# Refining a nanobody against GABA receptor-associated protein

The target is gamma-aminobutyric acid receptor-associated protein: MSSQYQRSIPFEVRRREGETVRAKYPNKIPIIVERAARSQVPELEQNKYLVPSDLTVGQLFFLIRLRVSMRPEEALFFFVKNSIPPSSSPLAAVYEEHHEEDLFLYITYSNESVYGA

The starting binder is a nanobody (VHH): EVQLVESGGGVVQPGGSLRLSCAASGFTFPDSPMYWYRQAAGIERELIASISGSSDPWYVDSVKGRFTISRDNSENTMYLQMNSLRAEDTGLYYCAADIIKFFKWKQYWGQGTLVTVSS

Folding the sequences together gives this model.
């Protein structure tokens, strides 16, 4: 399913933003973090982030979980291209492999571990 | 303390012109992409023009050739020159800016300036 950000902002504008940010902040990764359409977890107040490229997926997940305001026992899963990336993966590597054509990395979160394929 | 203040709205006849201004403060203006949105009565705001930090413009098809976005980084001000105005251009016009702090990337909005195109 396409991203809310992609549906609301034209590709030309998103691509230009991605190019500008990557050129100006080469050590940072532009990401879009959105709740899965059918998930029951709280929604983030904002979905656009510029994060250090040397974070791991696990570190990013921890920071995002803090912002979702969930209880410690509640499950939260993160997806890139319908797969759960390994928590030890460097974010820079995930970005190089999975960024969209607008140069953003898209991450979906859900309380369920189900993904396509 | 981000502030965006639109001005220059008013009533004009079809075919007329207006120039909108967006005065910005509280952030590093030259670095920030800037945007003009339009909201007609009863519909959602739509993005009509944007300008990058390097002054590269973008326009929605309905305003191409009639509207020109620009910025003056020395005055921290963005402009929208609107020519050949039509009744369907009537609406509330907002400026917006993307501002990056730490790992947050947030869009801020002005209060809007009203443009009425009527004969």

On the target, the site takes in helical residues Glu12, Val13, Arg16, Glu17, Lys24, Leu63 and Arg67, a strand running from Lys48 to Val51, and loop residues Ile9, Pro10, Tyr25 and Gln46. The nanobody meets it mainly through three loops, CDR1, CDR2 and CDR3. Numbering is sequential along each chain and follows no antibody scheme. All structures and binding outcomes here are predicted rather than measured.

## Design 1: Ser50Tyr

Ser50, in the binder's CDR2, only grazes target Val13 and Arg16. With tyrosine in its place, predicted binding is much stronger, and this design becomes the current lead.

Tyr50 lies against target Val13 and Glu17 and hydrogen-bonds to the glutamate, which also gains contact with binder Pro33 but loses its bond to binder Tyr35. The ring probably fills space that serine leaves empty.

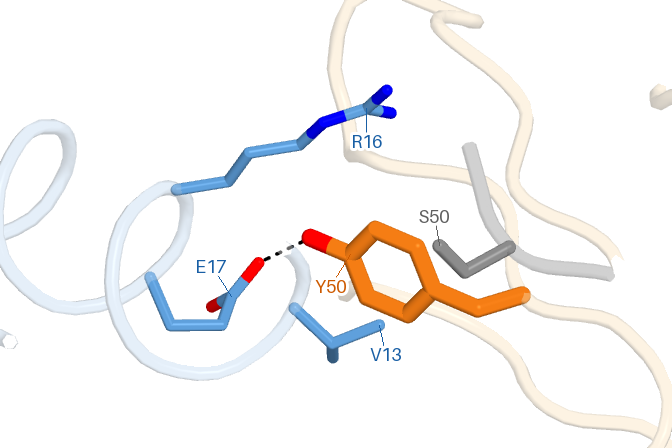
Ser50Tyr beside target Val13, Arg16 and Glu17, with the old side chain gray, the new one orange and target residues blue. Dashes in these pictures mark polar contacts in a single prediction; a bond that most other predictions lack is treated as absent in the text.

## Design 2: Trp105Ile

In CDR3, Trp105 touches target Glu17, Val21, Lys48, Tyr49 and Phe104, and its backbone hydrogen-bonds to that of Lys48. Isoleucine scores above the current lead and is kept.

Ile105 preserves the backbone bond and contacts target Lys48, Tyr49 and Leu50, while binder Ile100 and Lys106 reach target Tyr25 and Gln46, respectively. A side chain branched at its β-carbon favors an extended backbone, which may suit pairing with the target strand.

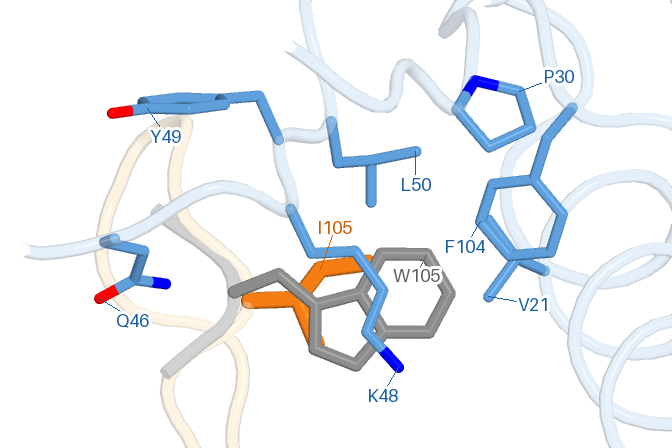
Trp105Ile among target Val21, Lys48, Tyr49, Leu50 and Phe104.

## Design 3: Tyr50Ser and Phe103Val

Binder Tyr50 rests on target Val13, Arg16 and Glu17, while Phe103 in CDR3 meets target Tyr49, Val51 and Arg67 and pairs with the backbone of Leu50. Shrinking both is strongly disfavored by the calculation.

Ser50 scarcely reaches target Val13, and Val103 keeps only the backbone bond. Lost packing is the likely cause, though the cost cannot be divided between the changes.

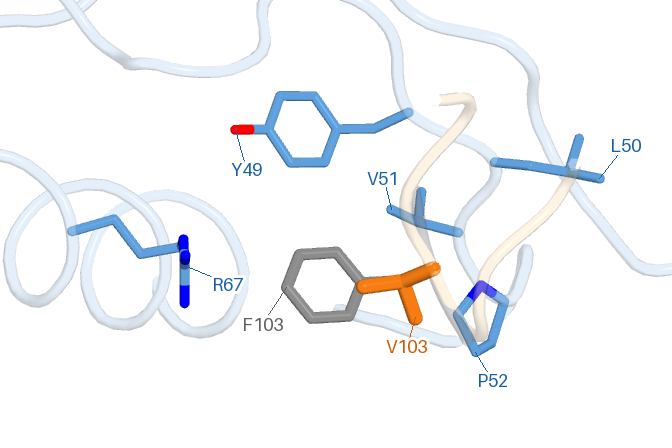
Phe103Val beside target Tyr49, Leu50, Val51 and Arg67.

## Design 4: Asp56Val

Asp56 in CDR2 makes a backbone hydrogen bond with target Arg16. Valine is predicted to be neutral, so the current lead stands.

Val56 leans on the arginine, but hydrogen bonds from binder Pro57 to target Arg16 and from binder Trp58 to target Glu12 disappear. Gains and losses may roughly cancel.

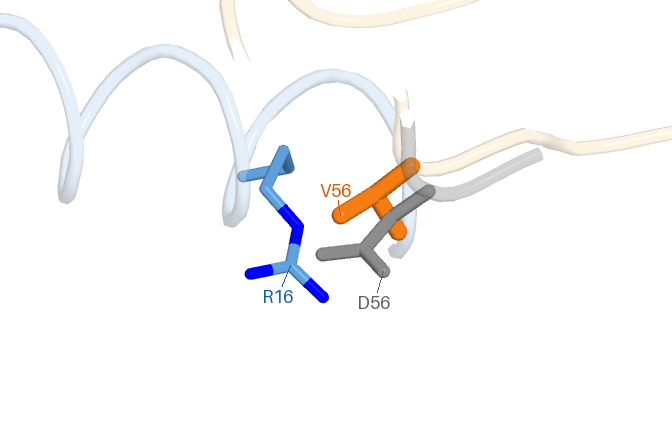
Asp56Val next to target Arg16.

## Design 5: Ile100Ala

Ile100 in CDR3 sits against target Tyr25 and Leu50. Trimming it to alanine makes predicted binding weaker.

Ala100 has no consistent contact with the target, and binder Tyr50 and Ile105 lose touch with target Arg16 and Tyr49, respectively. A methyl group seems too short to cover this hydrophobic patch.

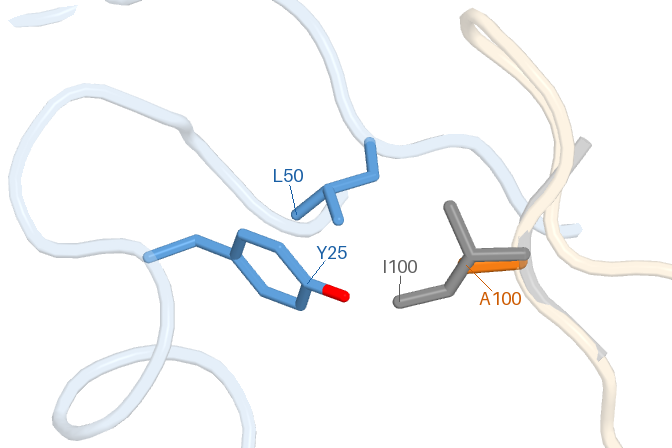
Ile100Ala with target Tyr25 and Leu50.

## Design 6: Pro33Met

In the current lead, Pro33 of CDR1 just brushes target Glu17. Methionine is predicted to destabilize the complex greatly.

Met33 contacts target Glu17 and Val21, and binder Asp31 settles against target Lys24, while framework residue Leu47 leaves target Pro10. These contacts do not explain so large a penalty; proline's rigid ring may help shape the loop.

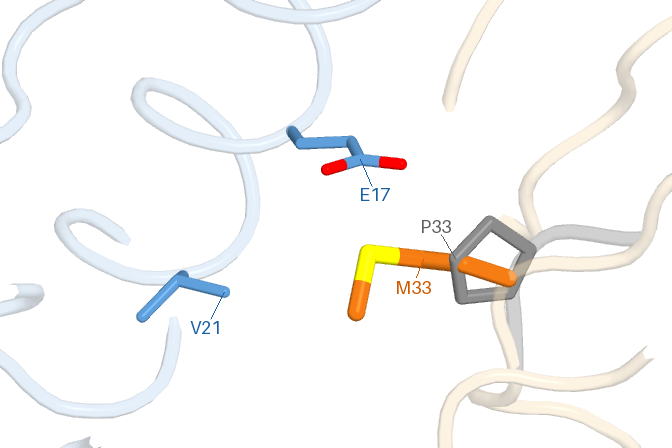
Pro33Met near target Glu17 and Val21.

## Design 7: Lys104Leu and Lys106Val

Both CDR3 lysines touch target Gln46, and binder Lys104 also meets target Tyr49. Replacing them with leucine and valine is predicted to be beneficial, and both changes are carried forward.

The new residues keep the same partners. Binder Phe103 trades target Val51 for Leu63, while binder Tyr50 and Ile105 lose target Arg16 and Tyr49, respectively. Removing positive charge near target Lys48 and Arg67 plausibly helps, but neither change can be credited alone.

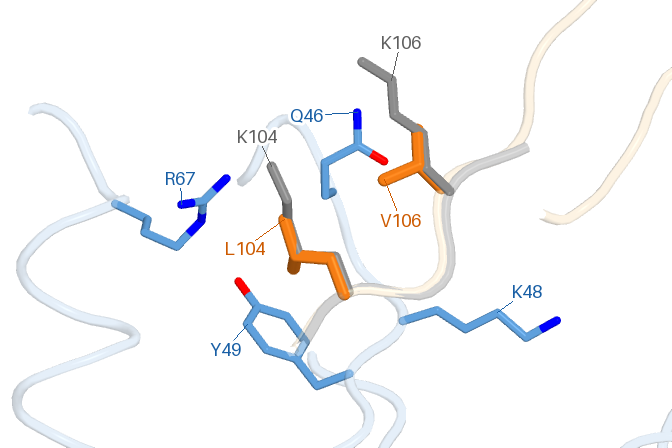
Lys104Leu and Lys106Val with target Gln46, Lys48, Tyr49 and Arg67.

## Design 8: Asp98Ile

Asp98 in CDR3 forms a salt bridge with target Lys48 but lies close to the like charge of target Glu17. Isoleucine scores far below the current lead.

Ile98 hardly reaches either residue, and target Glu17 abandons binder Tyr50 and Pro33 for a hydrogen bond with binder Tyr35. Losing the salt bridge and these neighboring contacts apparently outweighs any relief from repulsion.

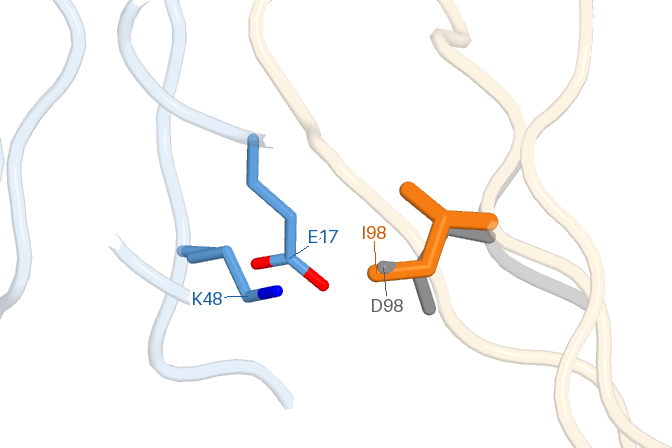
Asp98Ile beside target Glu17 and Lys48.

## Design 9: Pro33Tyr and Tyr50Ser

Binder Pro33 and Tyr50 both contact target Glu17; the tyrosine also hydrogen-bonds to it and covers target Val13. With both replaced, predicted binding is much weaker.

Tyr33 reaches target Arg16 and Glu17, and binder Tyr35 bonds to the glutamate, but Ser50 only skims target Val13. A ring in CDR1 seems no substitute for the one in CDR2, although losing proline may also contribute.

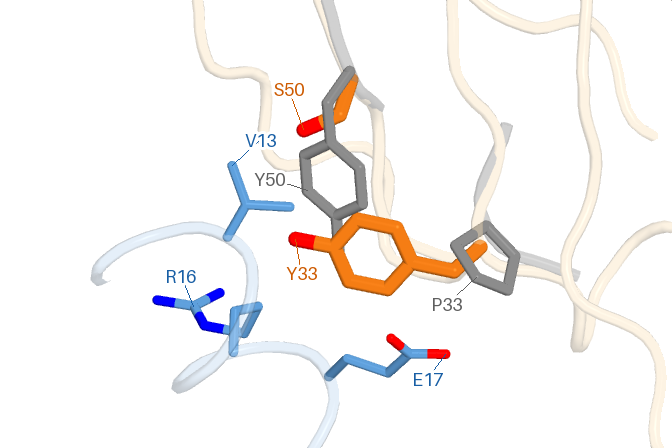
Pro33Tyr and Tyr50Ser with target Val13, Arg16 and Glu17.

## Design 10: Phe103Leu

Binder Phe103 now touches target Tyr49, Leu63 and Arg67 and pairs with the backbone of Leu50. Leucine scores about level with the current lead and is not adopted.

Leu103 holds the backbone bond and contacts target Val51 instead. This suggests that a sizable hydrophobic side chain can serve here without being aromatic.

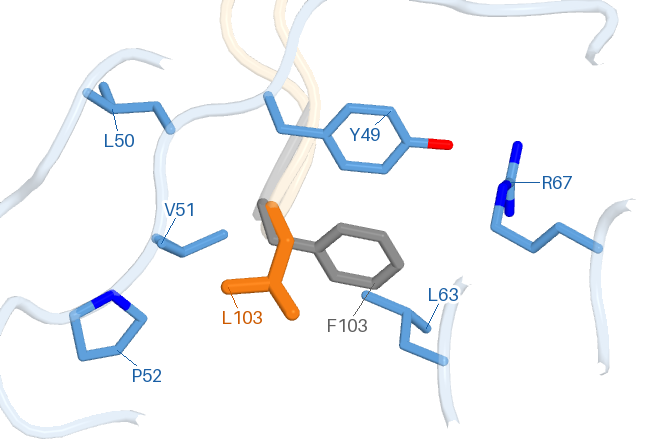
Phe103Leu among target Tyr49, Leu50, Val51, Leu63 and Arg67.

## Design 11: Trp58Tyr and Ile105Val

Trp58 in CDR2 covers target Pro10, Glu12 and Val13, while binder Ile105 lies against target Lys48 and Leu50. The pair of changes leaves predicted binding essentially unchanged, and neither is kept.

Tyr58 covers the same residues, and Val105 retains its contact and backbone bond with target Lys48 but loses Leu50. Binder Tyr50 regains target Arg16, while binder Phe103 and Leu104 lose target Leu63 and Gln46, respectively. Conserving an aromatic ring and a β-branch may explain the tolerance.

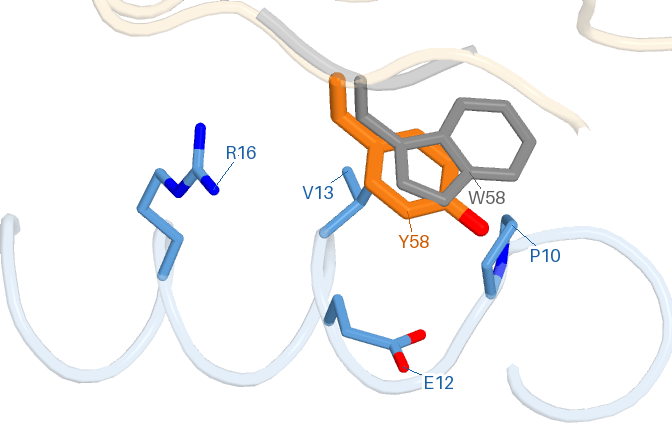
Trp58Tyr beside target Pro10, Glu12, Val13 and Arg16.

## Design 12: Ile105Leu

Binder Ile105 contacts target Lys48 and Leu50 and bonds to the lysine's backbone. Its isomer leucine is predicted to be strongly deleterious.

Leu105 keeps all these interactions; elsewhere, binder Phe103 loses target Leu63 and binder Leu47 gains target Val13. The contacts offer little explanation. Since isoleucine outperforms both leucine and tryptophan, and valine is tolerated in design 11, β-branching may be what matters.

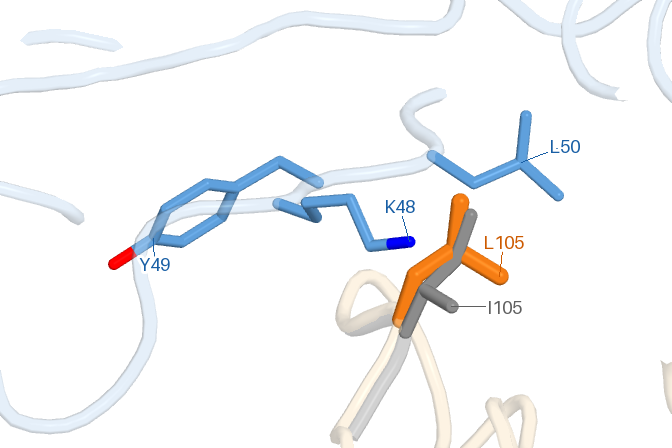
Ile105Leu alongside target Lys48, Tyr49 and Leu50.

## Design 13: Tyr50Glu

Binder Tyr50 lies across target Val13 and Glu17, hydrogen-bonding to the latter. Glutamate here is disfavored by the calculation.

Glu50 still touches target Val13 and forms a salt bridge with target Arg16, but no longer engages Glu17. The ion pair probably cannot repay the loss of the ring and its hydrogen bond, especially near another carboxylate.

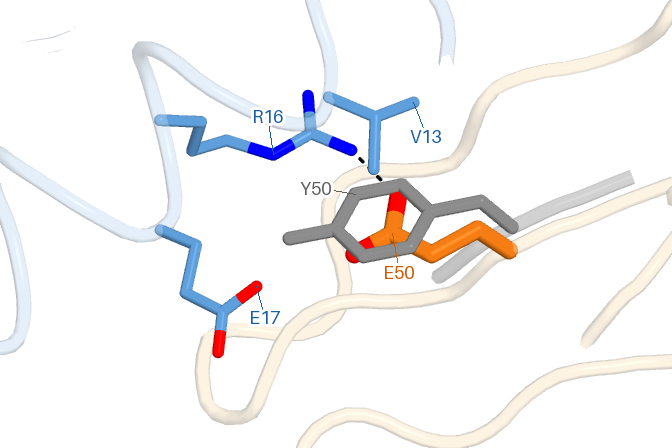
Tyr50Glu with target Val13, Arg16 and Glu17.

## Design 14: Asp56Val

Binder Asp56, with its backbone hydrogen bond to target Arg16, is again changed to valine, now in a binder carrying Leu104 and Val106. The change is predicted to stabilize the complex and joins the current lead.

Val56 and binder Tyr50 both press against target Arg16, perhaps sheltering its aliphatic stem. The contacts do not establish why the same change is neutral in design 4, so the benefit may depend on the surrounding sequence.

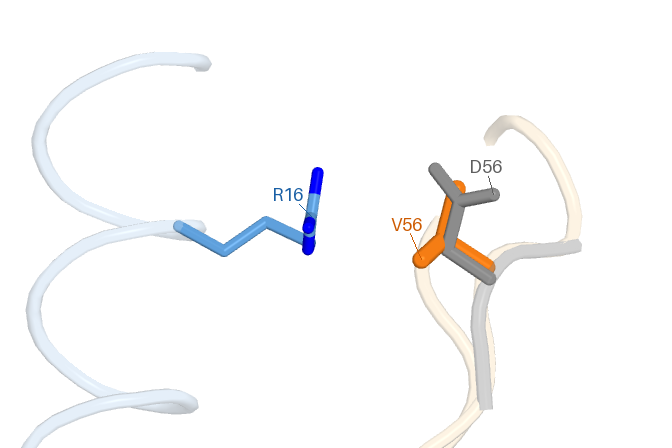
Asp56Val beside target Arg16.

## Design 15: Asp98Gln

Binder Asp98 holds its salt bridge to target Lys48. Glutamine, polar but uncharged, scores below the current lead.

Gln98 hydrogen-bonds to target Glu17 and Lys48. The glutamate again turns to binder Tyr35, losing its bond with Tyr50 and its contact with Pro33. Together with design 8, this suggests that hydrogen bonds only partly replace the negative charge.

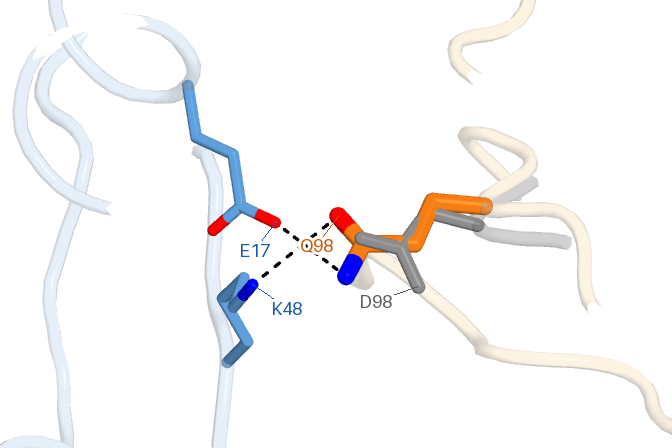
Asp98Gln near target Glu17 and Lys48.

## Design 16: Tyr50Lys

Binder Tyr50 now spans target Val13, Arg16 and Glu17, still hydrogen-bonded to the glutamate. With lysine, predicted binding is far weaker.

The calculation yields no reliable arrangement of the complex, so new contacts cannot be described. Loss of the ring and repulsion from target Arg16 are possible causes.

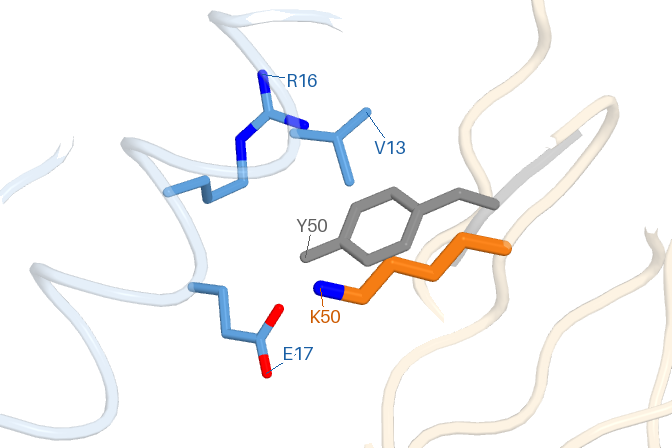
Tyr50Lys with target Val13, Arg16 and Glu17.

## Design 17: Tyr35Arg

Tyr35 in CDR1 makes only glancing contact with target Val13 and Glu17. The calculation strongly disfavors arginine.

Arg35 forms a salt bridge with target Glu17 but also approaches the positive charge of target Lys48. Binder Asp98 ends up near the glutamate, and binder Val56 loses target Arg16. Crowding like charges probably costs more than the bridge returns.

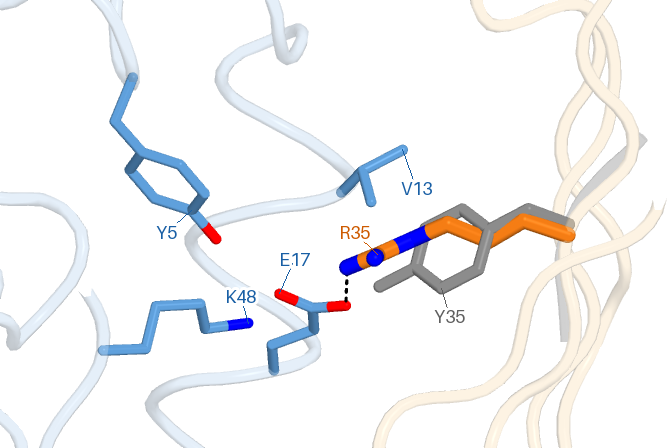
Tyr35Arg among target Tyr5, Val13, Glu17 and Lys48.

## Design 18: Leu104Trp and Val106Asp

In CDR3, Leu104 touches target Gln46, Tyr49 and Arg67, and Val106 touches the same glutamine. Changing both is predicted to be highly deleterious, and the current lead is retained.

Trp104 keeps leucine's partners, and Asp106 adds a hydrogen bond to target Gln46. Binder Phe103, however, leaves target Tyr49 and Arg67 for Pro52. The bulky indole may displace its neighbor, or the aspartate may be costly to desolvate; this design cannot separate the two.

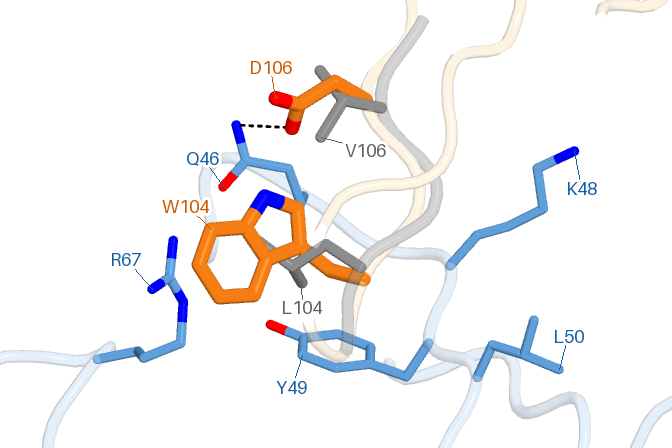
Leu104Trp and Val106Asp beside target Gln46, Tyr49 and Arg67.

## The final design and what the target favors

Design 14 is the best overall, carrying Ser50Tyr, Asp56Val, Lys104Leu, Trp105Ile and Lys106Val. Its predicted binding is much stronger than that of the starting nanobody, and its interface is modelled with confidence.

Final sequence: EVQLVESGGGVVQPGGSLRLSCAASGFTFPDSPMYWYRQAAGIERELIAYISGSSVPWYVDSVKGRFTISRDNSENTMYLQMNSLRAEDTGLYYCAADIIKFFLIVQYWGQGTLVTVSS

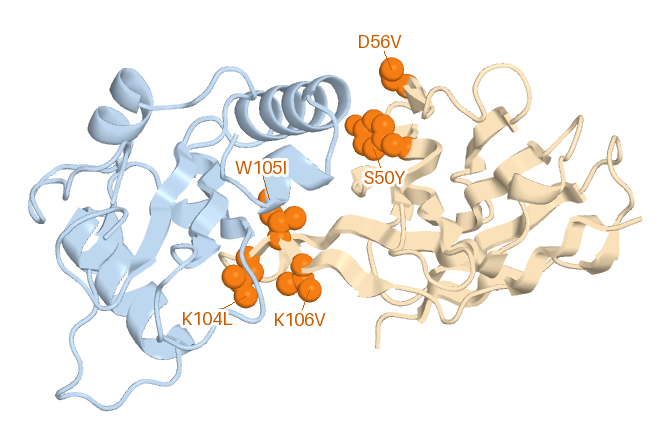
The final complex, with the target pale blue, the binder pale orange and side chains that differ from the start as orange spheres.

Against the target helix bearing Val13, Arg16 and Glu17, the predictions favor a tyrosine at binder position 50, which supplies both packing and a hydrogen bond. Around it on the binder, they support keeping Pro33 and an aromatic ring at 58, with valine at 56 helpful in the final sequence.

Along the target strand, they favor a CDR3 that pairs its backbone with target Lys48 and Leu50. That loop does best with aspartate at 98 for the salt bridge, substantial hydrophobic side chains at 100 and 103, a β-branched residue at 105, and leucine and valine together at 104 and 106.

The calculations argue against small or charged residues at binder position 50, methionine at 33, arginine at 35, loss of charge at 98, alanine at 100, leucine at 105, and Trp104 combined with Asp106. At this site, an added salt bridge or hydrogen bond is not predicted to pay when it disturbs the packing and charge pairing already in place.